The target is a DUF3601 domain-containing protein from Burkholderiaceae.

Target sequence: MTTTNESSKHVPYREIDRGTMHGIKGEQKIYRFDNGYGASVVRGYFTYGGEDGKWELGVVTFGDDTWHLDYSTPITNDVLGHLQWHEVEEILDQIAALPKVEA

Starting nanobody, numbered sequentially along the chain: EVQLVESGGGLVQPGGSLRLSCAASGFTLSDYRNSWVRQAPGKGLEWIGRINPRGIIKYNPSLKSLVTISRDNSKNTLYLQMNSLRAEDTATYYCATDGVTVSEEPTDYWGQGTTVTVSS

Backbone model:
């Protein structure tokens, strides 16, 4: 299933180090799926639940070397916060199952 | 050059109100998530709240009844309205942006801060 210390079904498209603030390491994973959607999965000082080691997830769409929050899916109209990793994995499955993004 | 500049701090009596401003230059504020944070003397940073590009605002629950965040996109300016101020609200107040949703380039920007002193 996973090759890391955390159980993981999906492989990130990008991993981003956002630095450490007040002892809380900021880390972000970007996932990209074949349907044109992806996710920004982040924790850090300014994220919902980051002080408690929980994850914040937003649905994204992609441009040339960029990604942008997409607020229009049934998943969320902003971001989901205070997520445990297993909840992140469940939501990633839901995003991967979305109909292809319209061009 | 990217800049965030806070203003509006000063001395205020307990029970008073104050509006802080954060003017952005060199980028469009509403393309990013914008936050207010504060740091009391000798303490760590405390998150106050955040507004996203669509205007959805989330607050620190312990502060929600005391503060209101707003953004005027035509002035590229973020605001923090504070009411019923208490001595424990004495702090340096910072605005910040994060580019979590744009690219892998680091786009986390901070202002220099504006100091609010609540004292009789």
């Amino acid at each position: 299933m996973t090759t890391t210390n955390e159980s993981s079904k999906h492989v990130p498209y990008r991993e981003i180090d956002r630095g450490t603030m007040h002892g809380i390491k900021g880390e972000q994973k970007i996932y990209r799926f074949d349907n044109g959607y992806g996710a920004s999965v982040v924790r850090g000082y300014f994220t919902y639940g980051g002080e408690d080691g929980k994850w914040e997830l937003g649905v994204v769409t992609f441009g040339d070397d960029t990604w942008h929050l997409d607020y229009s899916t049934p998943i969320t109209n902003d971001v989901l916060g205070h997520l445990q990793w297993h909840e992140v994995e469940e939501i990633l499955d839901q995003i991967a199952a979305l109909p292809k993004v319209e061009a | 050059e990217v800049q965030l500049v806070e203003s509006g701090g000063g001395l205020v009596q307990p029970g008073g109100s104050l509006r802080l401003s954060c003017a952005a230059s060199g980028f469009t504020l509403s393309d990013y998530r914008n936050s207010w944070v504060r740091q009391a003397p000798g303490k760590g940073l405390e998150w106050i709240g955040r507004i996203n590009p669509r205007g959805i605002i989330k607050y620190n629950p312990s502060l929600k009844s005391l503060v209101t965040i707003s953004r005027d996109n035509s002035k590229n300016t973020l605001y923090l309205q504070m009411n019923s101020l208490r001595a424990e609200d004495t702090a340096t107040y910072y605005c910040a942006t994060d580019g979590v949703t744009v690219s892998e380039e680091p786009t986390d920007y901070w202002g220099q801060g504006t100091t609010v002193t609540v004292s009789s």

All structures and binding outcomes described here are computed predictions, not measurements.

## Mutant 1: T101H

T101H, in CDR3, greatly increases predicted affinity and gives us a new working design. The threonine rests against target L69; histidine keeps that contact and also reaches target S40 and E56, packing against both and hydrogen bonding to them. Binder R50 loses its salt bridge to target E56, but a ring offering both packing and polar contacts apparently more than compensates.

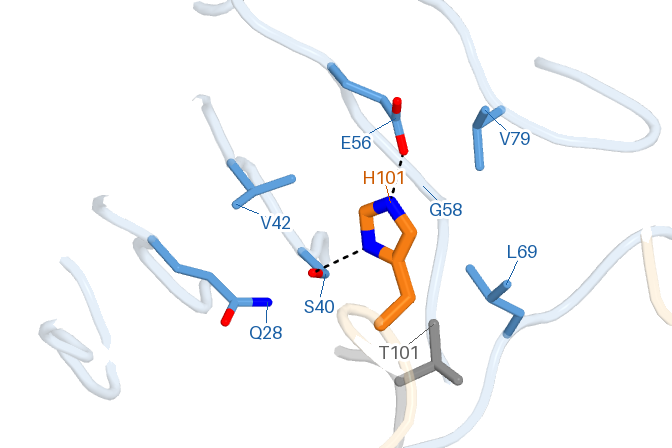
T101H, with the old side chain in gray, the new one in orange and target residues, including S40, E56 and L69, in blue. Throughout, dashed lines are the polar contacts of just the one model drawn; the text goes by what most predictions agree on, which may be fewer bonds.

## Mutant 2: R50I + T97Y

R50I + T97Y is predicted to weaken binding severely and is dropped. In CDR2, R50 hydrogen bonds to target Y48 and the F46 backbone, while T97 in CDR3 only grazes F46. The mutant cannot be placed reliably on the target. Isoleucine cannot make the arginine's hydrogen bonds, though the bulky tyrosine may also contribute.

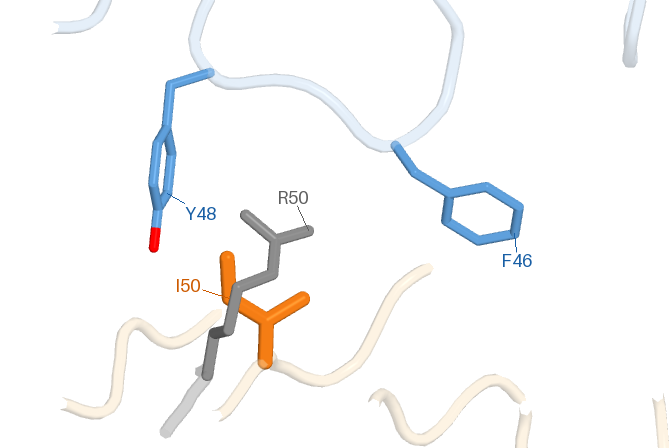
R50I beside target F46 and Y48.

## Mutant 3: R33F + E104V

With R33F + E104V, predicted binding is essentially unchanged, so the working design stays. In CDR1, R33 trades a salt bridge with target E56 and a hydrogen bond to the F46 backbone for phenylalanine packing against L69. Binder R50 picks up the bridge, and V104 meets target W67, where the glutamate had no lasting contact. Gains and losses plausibly cancel.

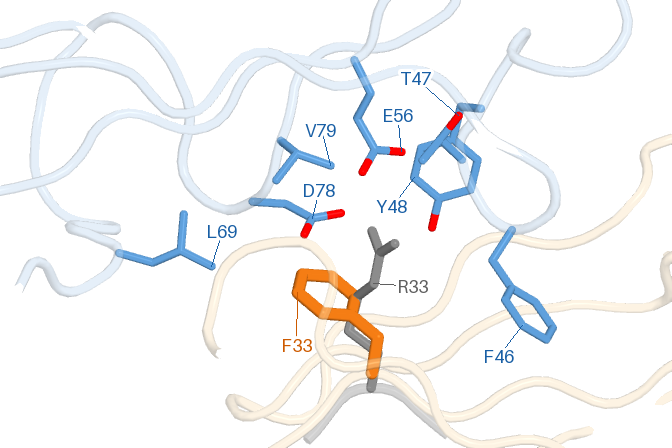
R33F among target F46, Y48, E56 and L69.

## Mutant 4: E104S + T107K

E104S + T107K is computed to be neutral and is not kept. Neither CDR3 position engages the target consistently before or after, which probably explains why the change in charge matters so little.

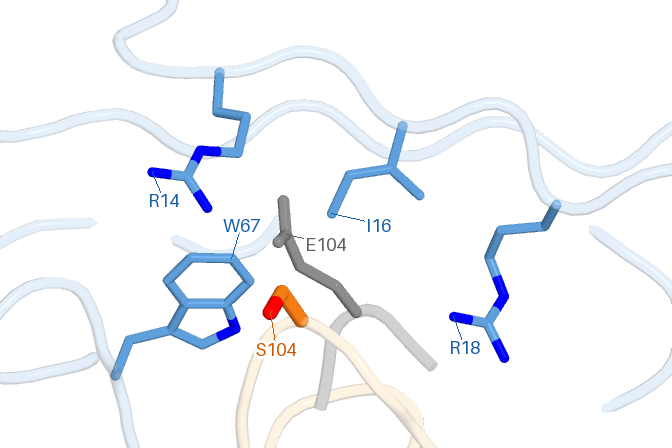
E104S near target R14, I16, R18 and W67.

## Mutant 5: R50G + D98E

Predicted affinity decreases sharply with R50G + D98E, and the pair is discarded. Glycine removes the side chain that holds target F46 and Y48, and glutamate lengthens a CDR3 residue already lying against F46. Either could be disruptive, and no dependable binding geometry emerges to tell them apart.

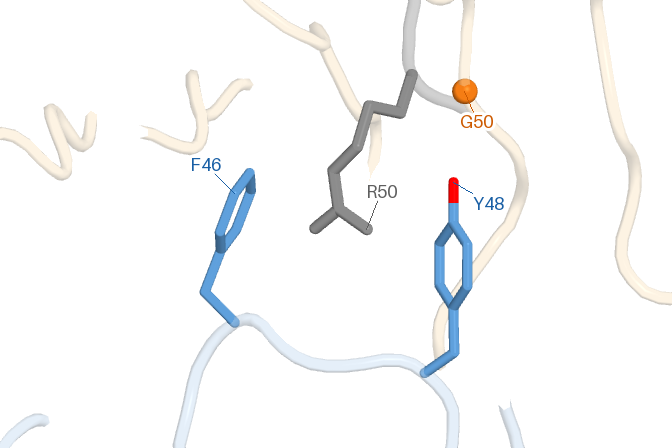
R50G with target F46 and Y48.

## Mutant 6: K58I + A96G

K58I + A96G is predicted to destabilize the complex and is set aside. In CDR2, K58 lies against target Y48 and pairs with D78, whereas isoleucine merely brushes D78. Glycine at the base of CDR3 gives up most of the alanine's contact with target F46. Binder R50 also loses its F46 hydrogen bond and Y48 packing while regaining E56, so the cost may be spread over several sites.

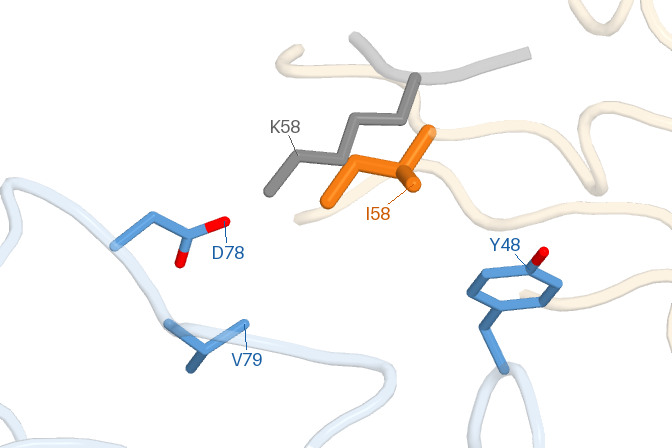
K58I next to target Y48, D78 and V79.

## Mutant 7: R33L + R50S

R33L + R50S is computed to be highly unfavorable, leaving the working design as it is. Both arginines donate hydrogen bonds to the target F46 backbone, and R33 also pairs with target E56. The mutant has no well-defined placement, presumably because leucine and serine supply neither the reach nor the charge.

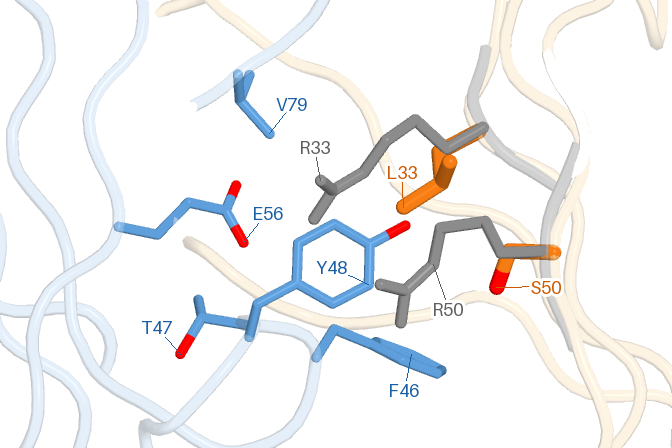
R33L + R50S laid onto the working design's pose, near target F46, Y48 and E56.

## Mutant 8: E104S

E104S alone leaves predicted affinity about where it was and is not adopted. Neither glutamate nor serine holds a persistent target contact here. Read alongside mutant 4, this suggests that T107K also does little.

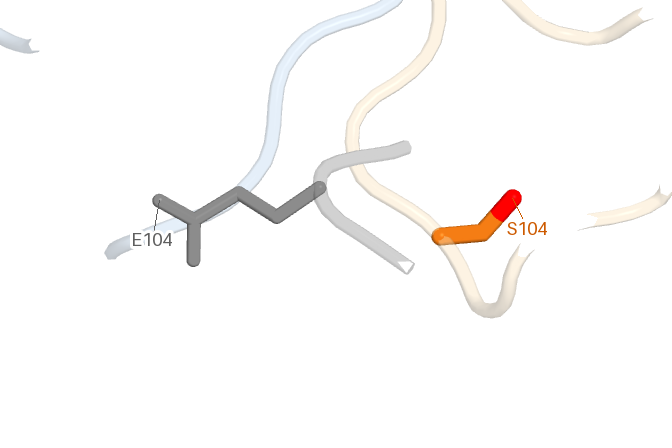
E104S, with the old binder laid onto the new pose and no target residue close enough to draw.

## Mutant 9: A96L

A96L is predicted to strengthen binding and joins the working design. The contacts do not explain the gain: alanine sits against target F46, leucine has no consistent partner, and binder L45 loses touch with target H22.

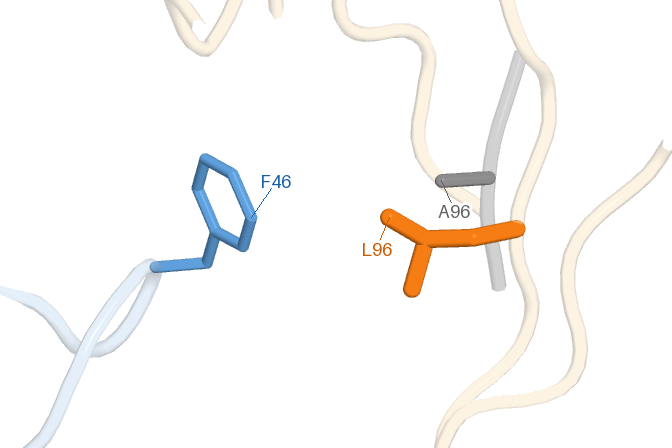
A96L near target F46.

## Mutant 10: R33T + N52D

Predicted binding is greatly reduced by R33T + N52D, so neither mutation is kept. Threonine loses the salt bridge to target E56. In CDR2, N52 hydrogen bonds to target D78, and aspartate instead puts a negative charge beside that carboxylate. The binder shifts, and its R50 loses the hydrogen bonds to target F46 and Y48. Lost attraction and new repulsion probably both count on this acidic patch.

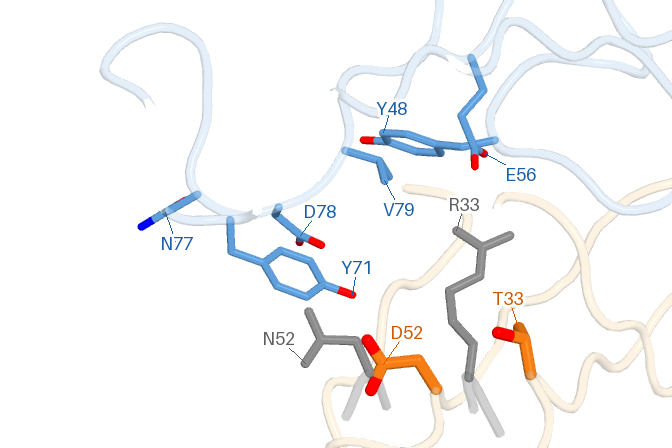
R33T + N52D with target E56, Y71, N77 and D78.

## Mutant 11: K58R + S103G

K58R + S103G is predicted to stabilize the complex, and both mutations enter the working design. Arginine preserves the lysine's contacts with target Y48 and D78 and adds a hydrogen bond to the V79 backbone. In CDR3, glycine sheds the serine's packing against target T66 and W67 but keeps the main-chain hydrogen bond to W67. Binder L96 now reaches target F46 as well. The gain could come from the guanidinium group, a more accommodating loop, or both.

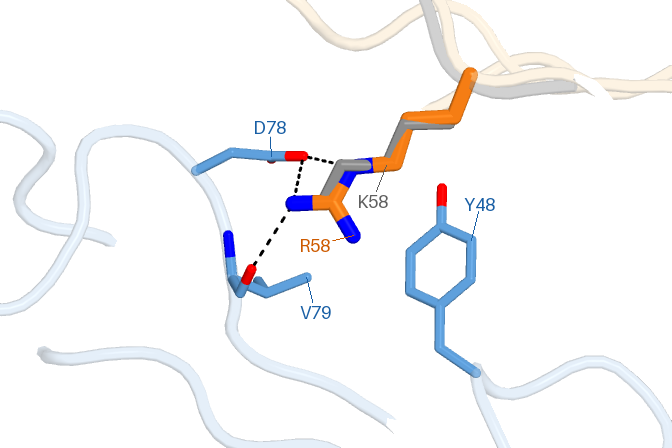
K58R alongside target Y48, D78 and V79.

## Mutant 12: L96M + V102G

L96M + V102G makes no appreciable difference to predicted binding and is not carried forward. Methionine exchanges the leucine's contact with target F46 for one with G23. Binder V102 only skims target W67 and H68, so removing its side chain likely costs little.

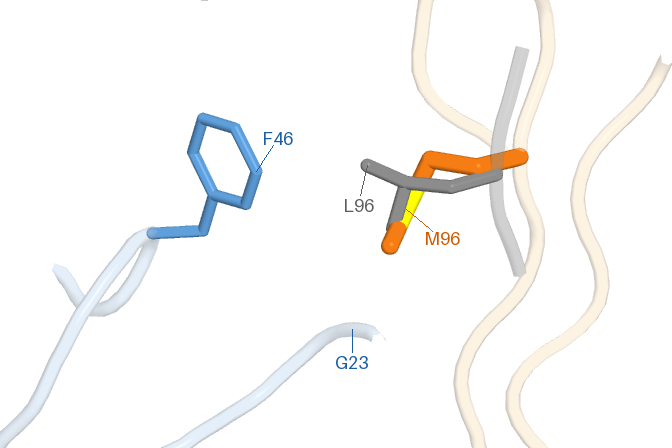
L96M with target G23 and F46.

## Mutant 13: R33N + R50L

R33N + R50L brings a steep decrease in predicted affinity and is rejected. As in mutant 7, replacing both arginines leaves the binder's position uncertain. The neutral, shorter side chains seem unable to take over the polar contacts with target E56, F46 and Y48.

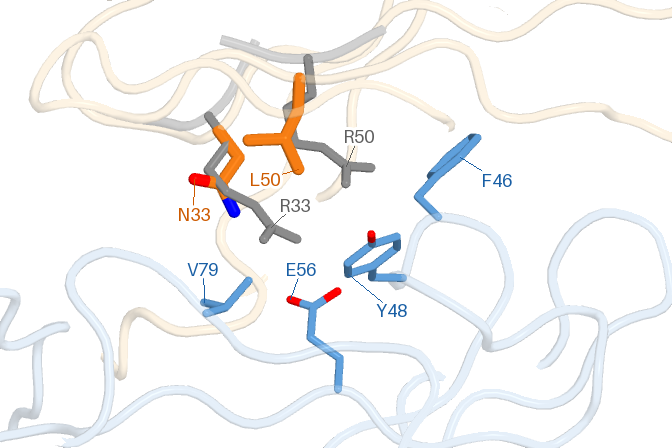
R33N + R50L near target F46, Y48 and E56.

## Mutant 14: R50M + V100H

R50M + V100H is predicted to destabilize the complex markedly, and the working design stands. Methionine keeps none of the arginine's contacts with target F46 and Y48. In CDR3, V100 makes backbone hydrogen bonds with target R18 and Q28; histidine still engages both and adds S40 and V42, although neighboring H101 loses its packing against target E56. Losing R50 is the likelier cause, given the other mutants there, but the histidine may share the cost.

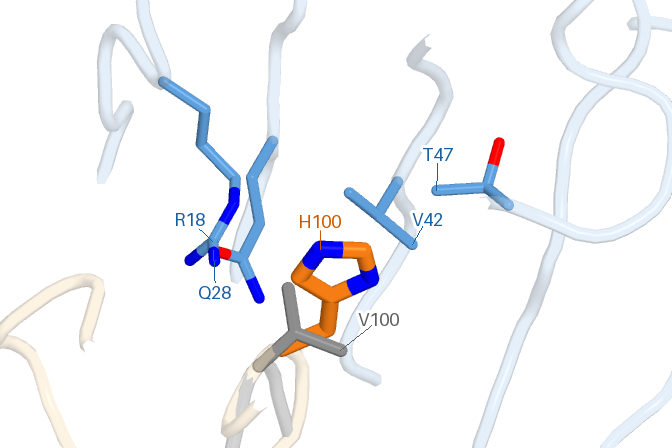
V100H among target R18, Q28, V42 and T47.

## Mutant 15: H101W + V102G

H101W + V102G is computed to be strongly unfavorable and is dropped. Tryptophan lies against target H68 instead of occupying the histidine's site at S40, E56 and L69. Binder V100 and G103 also lose their backbone hydrogen bonds to the target. Since V102G is tolerated in mutant 12, the simplest inference is that the indole is too large and displaces the loop.

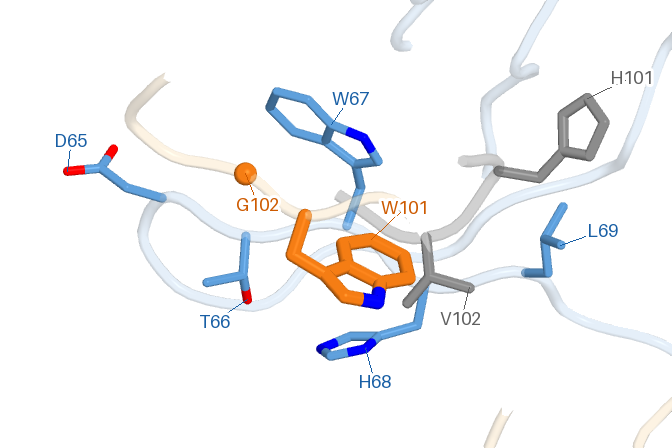
H101W + V102G near target W67, H68 and L69, with the old binder laid onto the new pose.

## Mutant 16: R54L + E104D

Predicted binding is effectively unchanged by R54L + E104D, which is not retained. In CDR2, leucine leans on target Y71 as the arginine does. In the current working design, E104 pairs with target R14 and contacts I16 and W67, and aspartate does the same. Preserving these contacts probably accounts for the tolerance.

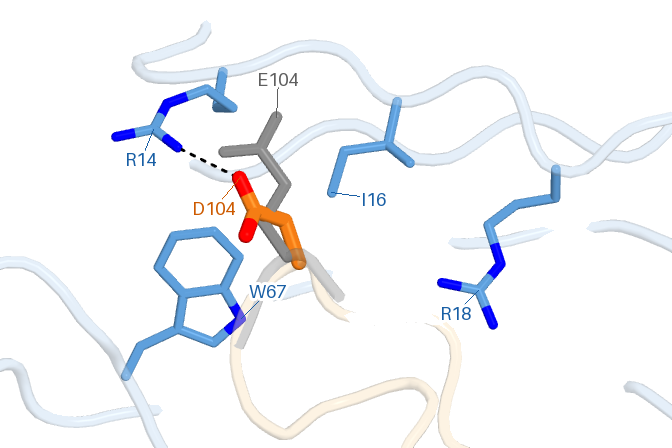
E104D beside target R14, I16 and W67.

## What the target wants

The best design overall carries A96L + K58R + T101H + S103G. Its predicted binding is greatly improved over the start, and its interface is modelled with confidence.

Final sequence: EVQLVESGGGLVQPGGSLRLSCAASGFTLSDYRNSWVRQAPGKGLEWIGRINPRGIIRYNPSLKSLVTISRDNSKNTLYLQMNSLRAEDTATYYCLTDGVHVGEEPTDYWGQGTTVTVSS

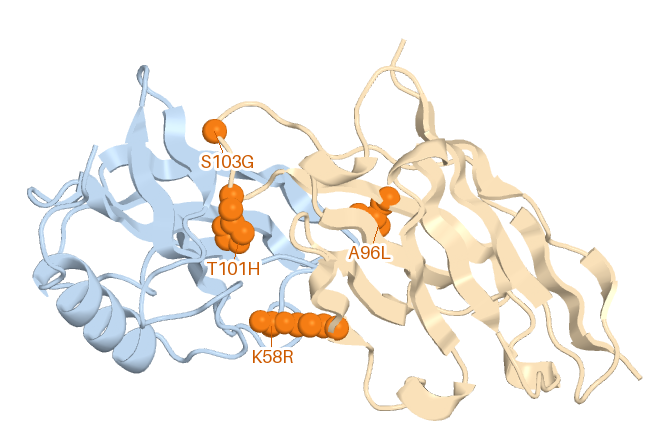
The final complex, with the target in pale blue, the binder in pale orange and side chains that differ from the start as orange spheres.

The predictions most clearly favor histidine at binder position 101, where a compact polar ring can hydrogen bond to target S40 and E56 while touching L69. On either side, V100 and G103 fasten CDR3 to the target's strands through backbone hydrogen bonds.

They also favor positive charges and hydrogen bond donors facing target F46, Y48, E56 and D78, supplied by binder R33, R50, N52 and R58. R50 looks the hardest to replace, although it is never mutated alone. R33 can give way to phenylalanine, at least alongside E104V and with R50 present.

Around target F46, the modelled interface is hydrophobic, built from framework V37, L45, W47 and W110 together with position 96, where leucine is favored over alanine and methionine appears acceptable. Binder positions 54, 102, 104 and 107 seem tolerant of the substitutions tried.

The predictions argue against removing R50, putting a very bulky ring at 101, placing an acid at 52 while losing R33, or stripping both the charge at 58 and the side chain at 96.